Interviewer: The target is PQQ-dependent glucose dehydrogenase, or possibly one domain of it.

Target sequence: MLKYLPIAALSLFAAALTAAPASAQDAAAGAKLYASNCSACHGPDRAGMPGTFPALTDVNKRLDPKQIKEKIQKGGGLMPPFGQLSQKDVEDIAAFLKQ

Starting nanobody binder, numbered sequentially: QVQLAETGGGLVQPGGARTLSCAASESIAGARMSGWYRQAPGKPRELVAEIKKDGKKKYGDSLKGRFTISRDNAANTVNLQMNNLAPEDTALYYCNALYWRGGKPRLYWGQGTQVTVSS

Predicted complex (target, then binder):
């Protein structure tokens, strides 16, 4: 006796999207960006070159994070505008400089 | 890669004069800044003089107006005239130049030339 095929129940499994962890401000990534973009002038110890390039050891006392970001993006004097750095890159550098 | 070569060092008597010259392998007129630093044994490196692309000059505080920086774009050199030399001016003198390349600052240094002022 031929009978109808049973209707298959459509089970919807909610796939858990494994999102990559959101990148927070990352001072360690900022340190690497500082080494490649900033340290030639400001020094690996952030001491600058007295008379020519200012120290950055106290920059968090002189500038808030928005001002640091603007300085990196716009430059000034001998410091070029860093237009190739992403917003995340600039935020990571600022996190490094706050230490 | 920019090479910088210092010349003009050597032994000089107190009260003497000397001109240091820094020859660049690329246009020195294109540098954002070029200048001279010095380092005596056991002391930190210090600014002697700098000249910016627009011709503005700056000197180290300890020089008492005895030193003059100039740039010769035709010879592709940065020169330091030093007058009334004293034993305290004994140091290794380095030239440098700053370029903006690929959106980054590039700071180049020479190997240095020794100036020794006899006591």
């Amino acid at each position: 006796m031929l009978k109808y095929l049973p209707i298959a129940a459509l089970s919807l499994f909610a796939a858990a999207l494994t999102a990559a962890p959101a990148s927070a401000q990352d001072a360690a990534a900022g340190a690497k960006l500082y080494a490649s973009n900033c340290s030639a002038c400001h020094g690996p110890d952030r001491a600058g070159m007295p008379g020519t390039f200012p120290a950055l050891t106290d920059v968090n006392k002189r500038l808030d994070p928005k001002q640091i970001k603007e300085k990196i993006q716009k430059g000034g004097g001998l410091m070029p505008p860093f237009g190739q750095l992403s917003q995340k890159d600039v935020e990571d550098i600022a996190a490094f400089l706050k230490q | 890669q920019v090479q910088l070569a210092e010349t003009g060092g050597g032994l000089v008597q107190p009260g003497g004069a000397r001109t240091l010259s820094c020859a660049a392998s690329e246009s020195i007129a294109g540098a954002r800044m070029s200048g001279w630093y010095r380092q005596a044994p056991g002391k930190p490196r210090e600014l002697v003089a700098e000249i910016k692309k627009d011709g503005k000059k700056k000197y180290g505080d300890s020089l008492k107006g005895r030193f003059t920086i100039s740039r010769d774009n035709a010879a592709n050199t940065v020169n330091l005239q030093m007058n009334n030399l004293a034993p305290e001016d004994t140091a290794l003198y380095y030239c440098n130049a700053l370029y903006w390349r690929g959106g980054k600052p590039r700071l180049y240094w020479g190997q240095g030339t020794q100036v020794t002022v006899s006591s």

Designer: Every structure and effect here is a computed prediction, with no binding measurements behind it.

Interviewer: The first candidate has isoleucine in place of the binder's Leu98, tyrosine in place of Gly102 and asparagine in place of Lys104, all in CDR3. Leu98 rests against target Phe53 and Leu78, Gly102 grazes Gln84, and Lys104 brushes Ser36, Asn37 and Pro80. Does predicted binding improve?

Designer: No, it falls sharply, so the starting design remains the baseline. No reliable bound arrangement emerges, and the mutations can't be judged separately.

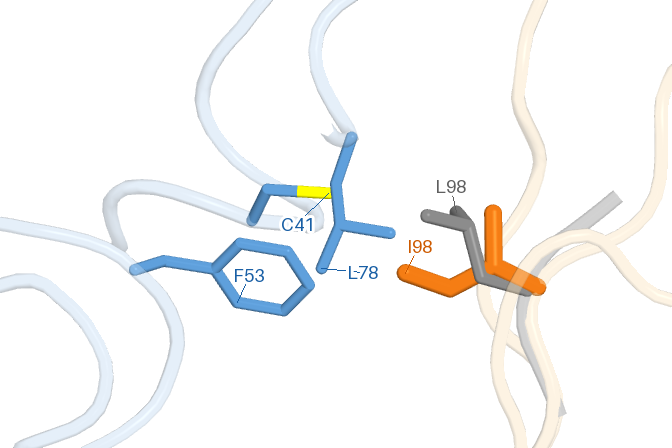
Isoleucine in place of Leu98, overlaid on the earlier pose near Cys41, Phe53 and Leu78, with the old side chain gray, the new one orange and target residues blue. The close-ups each come from a single predicted structure, whose polar contacts are dashed; a bond that most other predictions lack is treated as absent in the text.

Interviewer: Take alanine in place of Lys58, phenylalanine in place of Leu98 and tyrosine in place of Leu107. Lys58, in CDR2, hydrogen-bonds to the target's Gly51 backbone, and Leu107 lies against its Met49. Would the binder hold on any differently?

Designer: Yes, far more weakly in the prediction, again without a trustworthy pose. Alanine cannot make lysine's side-chain hydrogen bond, and the added rings may cause crowding.

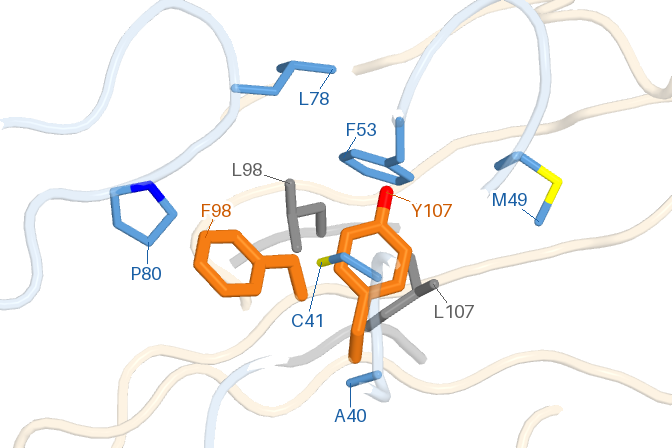
Tyrosine in place of Leu107 and phenylalanine in place of Leu98, near target Met49, Phe53 and Leu78.

Interviewer: How does phenylalanine in place of Leu98 alone, beside target Phe53 and Leu78, alter the interaction?

Designer: The predicted interaction is greatly diminished, and the binder's placement becomes uncertain. Both residues are hydrophobic, so I infer that this spot cares about size and shape.

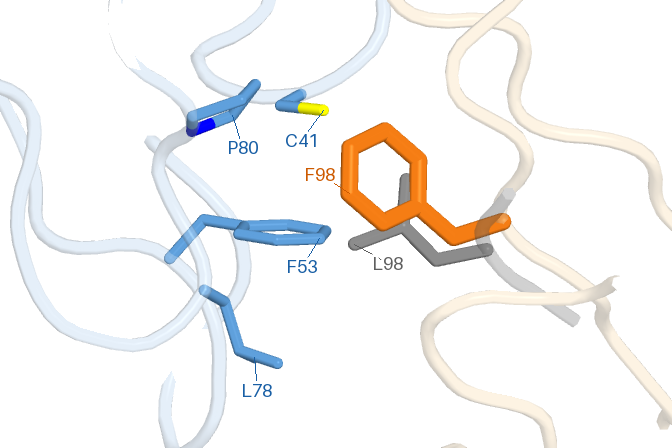
Phenylalanine in place of Leu98, near target Cys41, Phe53, Leu78 and Pro80.

Interviewer: Consider phenylalanine in place of Trp100 and histidine in place of the lightly touching Lys104. Trp100 covers target Leu78, Met79 and Pro80 and hydrogen-bonds to the Leu78 backbone. Is that bad news?

Designer: Yes, very bad for predicted binding, and no dependable pose appears. Phenylalanine lacks tryptophan's ring NH, which could matter, but histidine may also contribute.

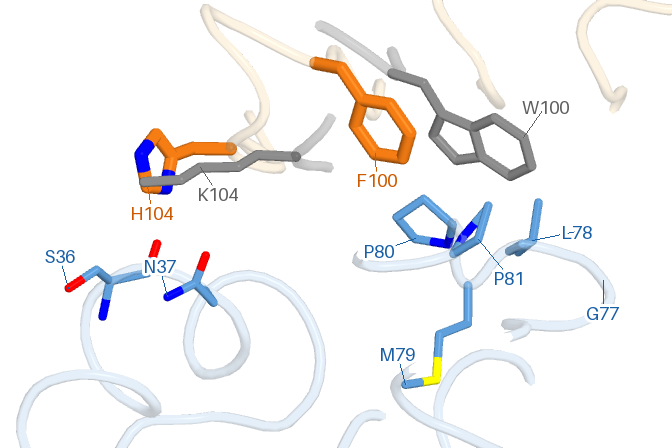
Phenylalanine in place of Trp100 and histidine in place of Lys104, near target Asn37, Leu78, Met79 and Pro80.

Interviewer: Claim: methionine in place of Leu98, by target Phe53 and Leu78, with arginine in place of Lys104, by Asn37, makes a better binder. Agree or disagree?

Designer: Disagree; it is predicted to bind far worse. Arg104 gains a hydrogen bond to Asn37, but Met98 only skims the target's Cys41 and Leu78. The new bond apparently can't make up for looser hydrophobic packing.

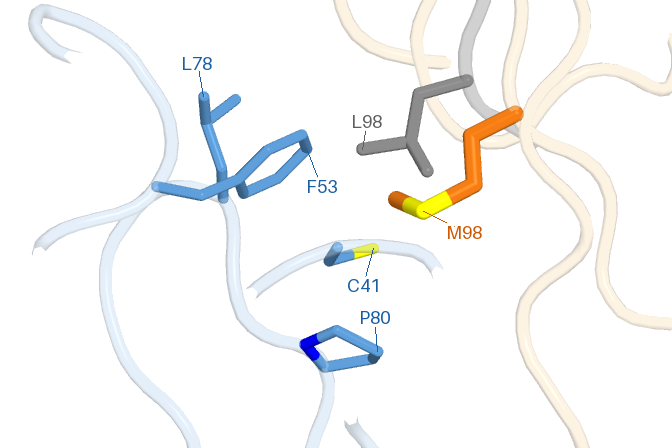
Methionine in place of Leu98, near target Cys41, Phe53, Leu78 and Pro80.

Interviewer: Asn96, at the base of CDR3, just reaches target Met49. Does methionine in place of Asn96 help?

Designer: Yes, predicted binding goes up, and this becomes the baseline. Met96 still only grazes Met49, and the binder's Met33 loses its contact with Phe53, so the contacts don't explain the gain. A nonpolar side chain may simply suit these greasy surroundings.

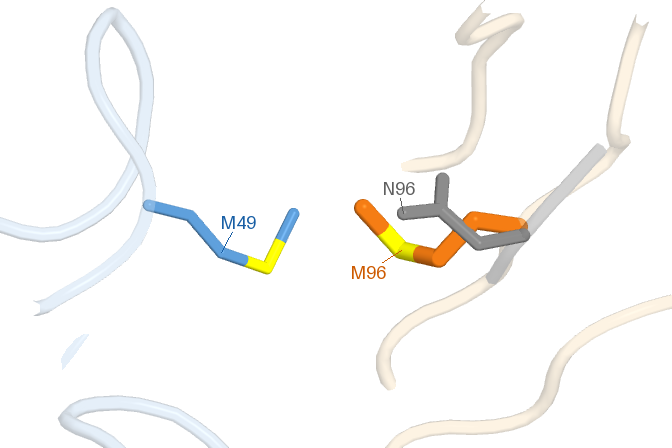
Methionine in place of Asn96, beside target Met49.

Interviewer: Would phenylalanine in place of Leu98, with arginine in place of Pro105, change binding? Leu98 meets target Phe53 and Leu78, while Pro105 nestles against Cys41, Pro80 and Phe82.

Designer: Yes, it is predicted to be much weaker, with no credible pose. Phe98 was damaging by itself, so this says little about arginine.

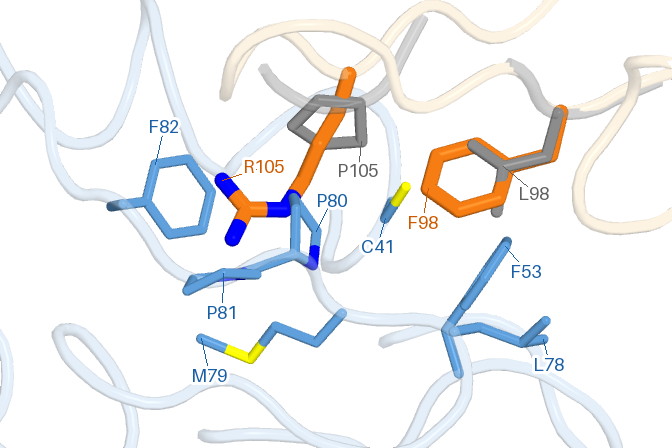
Arginine in place of Pro105 and phenylalanine in place of Leu98, overlaid on the earlier pose near target Cys41, Phe53, Pro80 and Phe82.

Interviewer: What is the effect of proline in place of Lys52, histidine in place of Trp100 and leucine in place of Pro105? Lys52 leans on target Leu78, Trp100 spans Leu78 to Pro80, and Pro105 meets Cys41, Pro80 and Phe82.

Designer: The modelled interaction is much diminished. Pro52 has no lasting contact, and His100 and Leu105 keep only Pro80. The binder's Arg32 bonds to the Leu78 backbone and its Met96 reaches Phe53, but its Leu98 loses Leu78. The lost packing probably outweighs the gains.

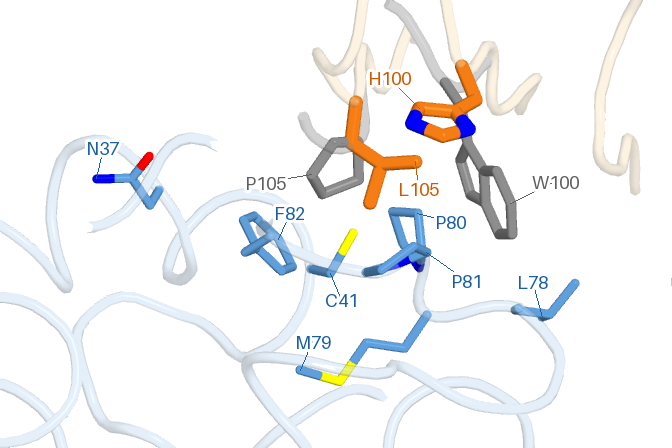
Leucine in place of Pro105 and histidine in place of Trp100, near target Cys41, Leu78, Pro80 and Phe82.

Interviewer: Is serine in place of Gly30, with glutamine in place of Glu50, bad news? Gly30, in CDR1, makes no consistent contact, and Glu50, in CDR2, hydrogen-bonds to target Thr52.

Designer: No, it's good news for predicted binding, and both join Met96 in the baseline. Ser30 stays off the target, while Gln50 bonds to the Gly51 backbone. A neutral amide that can both donate and accept hydrogen bonds may suit this uncharged loop, though the pair isn't separated here.

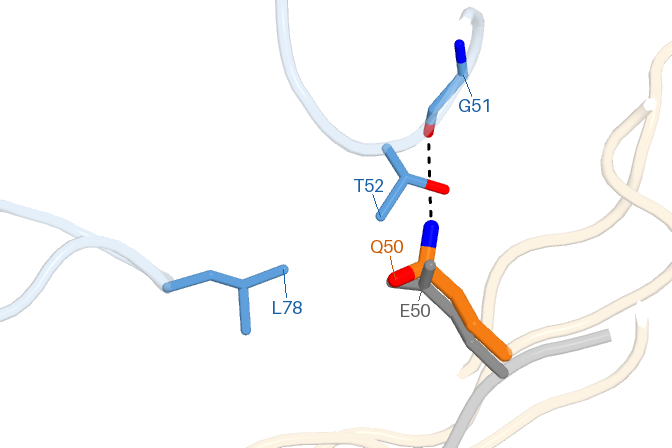
Glutamine in place of Glu50, near target Gly51, Thr52 and Leu78.

Interviewer: Suppose I claim an improvement from isoleucine in place of Leu98, phenylalanine in place of Gly102 and asparagine in place of Gly103. Leu98 touches target Phe53 and Leu78, Gly102 skims Gln84, and Gly103 skims Pro80, Pro81 and Phe82.

Designer: I disagree; predicted binding is far worse. Ile98 keeps only Phe53, Phe102 finds no stable partner, and Asn103 adds just a faint touch on Gln84. Isoleucine may fit poorly, or the loop may need its flexible glycines.

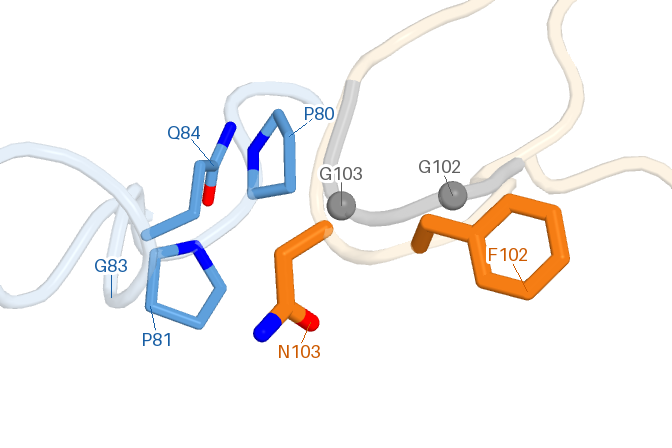
Asparagine in place of Gly103 and phenylalanine in place of Gly102, near target Pro80, Pro81 and Gln84.

Interviewer: Does glutamate in place of Gln50, with tyrosine in place of Trp100, improve binding? Gln50 bonds to the target's Gly51 backbone, and Trp100 to its Leu78 backbone while covering Leu78 to Pro80.

Designer: No, predicted binding drops steeply. Glu50 returns to Thr52. Tyr100 preserves the backbone bond but packs against only Pro80, so keeping that bond evidently isn't enough in this combination.

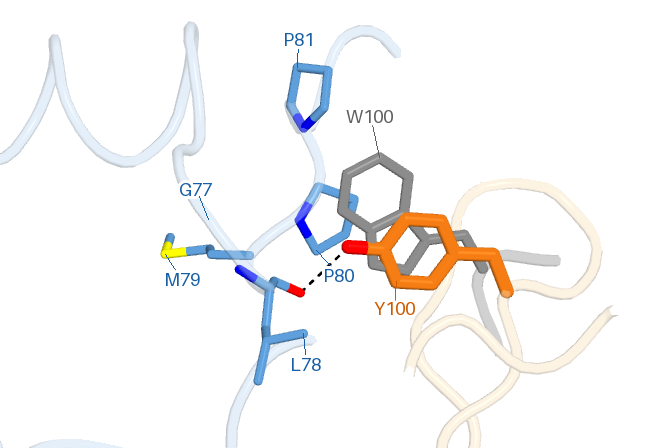
Tyrosine in place of Trp100, near target Leu78, Met79 and Pro80.

Interviewer: Would valine in place of Met33 and valine in place of Pro105 make a difference? Met33, in CDR1, touches target Leu78, and Pro105 sits against Cys41, Pro80 and Phe82.

Designer: Yes, the binder is expected to hold far more weakly. Val33 keeps Leu78, but Val105 retains only Pro80, and the binder's Leu98 slips off Leu78. Proline's ring may both fill its niche and brace CDR3.

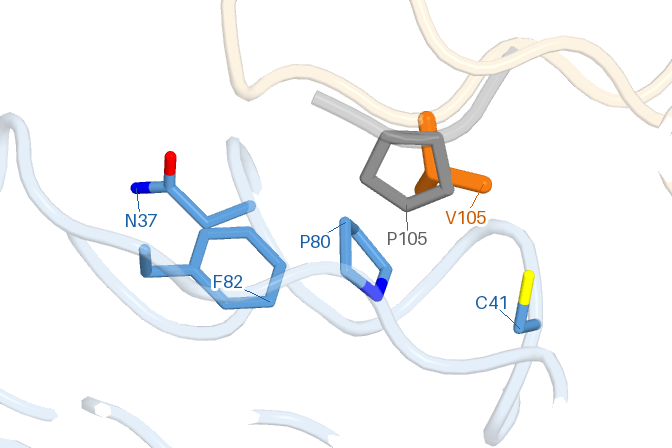
Valine in place of Pro105, near target Cys41, Pro80 and Phe82.

Interviewer: In the baseline, Leu107 rests against target Phe53. What does valine in place of Leu107 do?

Designer: It leaves the predicted interaction about the same, and the baseline stays. Val107 only brushes Ala40, Cys41 and Phe53, suggesting that close packing here is dispensable.

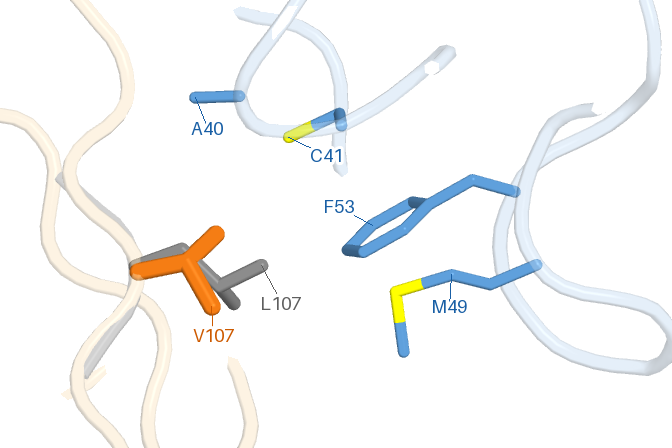
Valine in place of Leu107, near target Ala40, Cys41, Met49 and Phe53.

Interviewer: Is phenylalanine in place of Trp100, with arginine in place of Gly102, bad news? Trp100 holds the target's Leu78 to Pro80 stretch, and Gly102 grazes Gln84.

Designer: Yes, predicted binding is worse. Phe100 touches only Pro80, and Arg102 nothing consistently. The binder's Arg32 settles against Leu78 and bonds to the Gly77 and Leu78 backbone, but its Leu98 loses Leu78 and its Pro105 loses Pro80. Arg32 seems to compensate only partly.

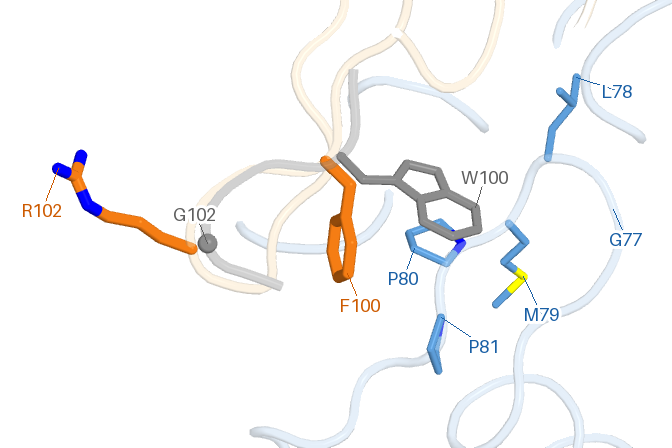
Phenylalanine in place of Trp100 and arginine in place of Gly102, near target Gly77, Leu78 and Pro80.

Interviewer: Claim: glutamate in place of Gln50 and asparagine in place of Met96 give a better binder. Gln50 bonds to the target's Gly51 backbone, and Met96 grazes its Met49. Agreed?

Designer: No, it binds worse in the prediction. Glu50 bonds to Thr52, Asn96 grazes Met49, and the binder's Met33 regains Phe53. Ser30 is still present, so it can't sustain the earlier gains alone.

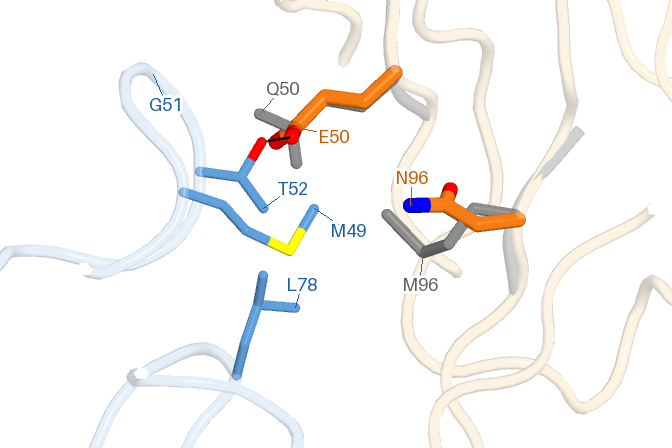
Glutamate in place of Gln50 and asparagine in place of Met96, near target Met49, Gly51 and Thr52.

Interviewer: Take histidine in place of Lys52, isoleucine in place of Trp100 and valine in place of Leu107. The old residues touch target Leu78, the Leu78 to Pro80 stretch and Phe53, respectively. Does binding improve?

Designer: Yes, predicted binding rises, and all three enter the baseline. His52 keeps Leu78, Val107 keeps Phe53, and Ile100 touches only Pro80. The binder's Arg32 lies against Leu78 and bonds to the Gly77 and Leu78 backbone, while its Leu98 loses Leu78 and its Pro105 loses Pro80. Removing tryptophan may make room for Arg32, but the same rearrangement accompanied a loss with Phe100 and Arg102. It can't be the whole explanation, and no single mutation earns the credit.

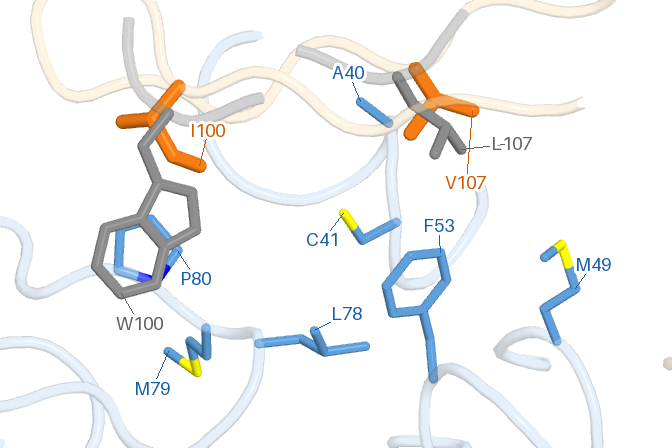
Isoleucine in place of Trp100 and valine in place of Leu107, near target Phe53, Leu78 and Pro80.

Interviewer: Would lysine in place of Arg32, isoleucine in place of Leu98 and phenylalanine in place of Gly103 change things? Arg32 bonds to the target's Gly77 and Leu78 backbone and touches Leu78 and Pro80. Leu98 meets Phe53, and Gly103's backbone bonds to Gln84.

Designer: Yes, modelled binding is far weaker. Lys32 keeps the Gly77 bond and Leu78 packing but loses the rest. Ile98 still meets Phe53, Phe103 trades the Gln84 bond for packing, and the binder's Pro105 regains Pro80. Arginine's broad guanidinium probably bridges backbone carbonyls better than lysine's amine, though the other mutations may share the blame.

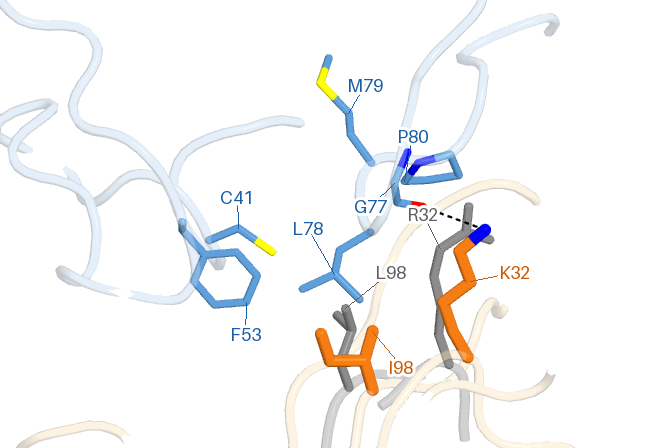
Lysine in place of Arg32 and isoleucine in place of Leu98, near target Phe53, Gly77, Leu78 and Pro80.

Interviewer: Which design comes out best overall?

Designer: The one carrying Ser30, Gln50, His52, Met96, Ile100 and Val107. It is predicted to bind far better than the start, with a confidently modelled interface.

Its sequence: QVQLAETGGGLVQPGGARTLSCAASESIASARMSGWYRQAPGKPRELVAQIHKDGKKKYGDSLKGRFTISRDNAANTVNLQMNNLAPEDTALYYCMALYIRGGKPRVYWGQGTQVTVSS

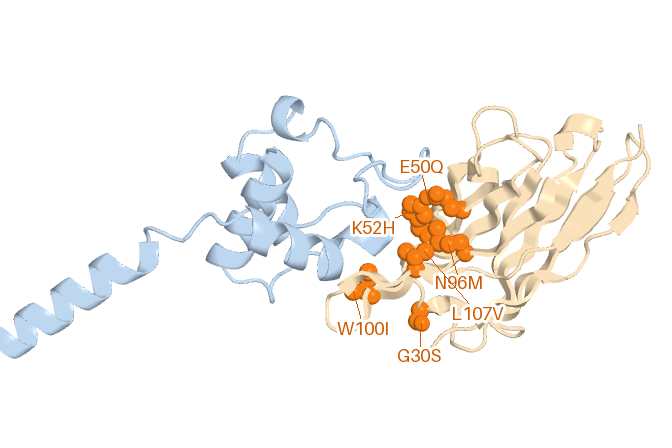
The final complex, with the target pale blue, the binder pale orange and side chains that differ from the start as orange spheres.

Interviewer: So what does this target want from a binder?

Designer: The predictions favor hydrophobic cover with well-placed hydrogen bonds to its loops. Target Phe53 takes the binder's aliphatic Met96, Leu98 and Val107. Target Leu78 takes Met33, His52 and Arg32, which also bonds to the Gly77 and Leu78 backbone. With that arginine engaged, the compact Ile100 suffices against target Pro80, while the binder's Pro105 fits against Cys41 and Phe82.

At the other loop, the framework's Tyr37 and Trp109 cover target Met49, and its Leu47 meets Gly51. The binder's Tyr37 and neutral Gln50 bond to Thr52 in the final model, and its Lys58 to the Gly51 backbone.

Above all, the predictions favor keeping Leu98: every candidate replacing it fares far worse, though only phenylalanine is tried alone. On evidence from combined mutations, they also discourage replacing the binder's Pro105 or Arg32, enlarging its Gly102 or Gly103, and swapping Trp100 for another aromatic ring.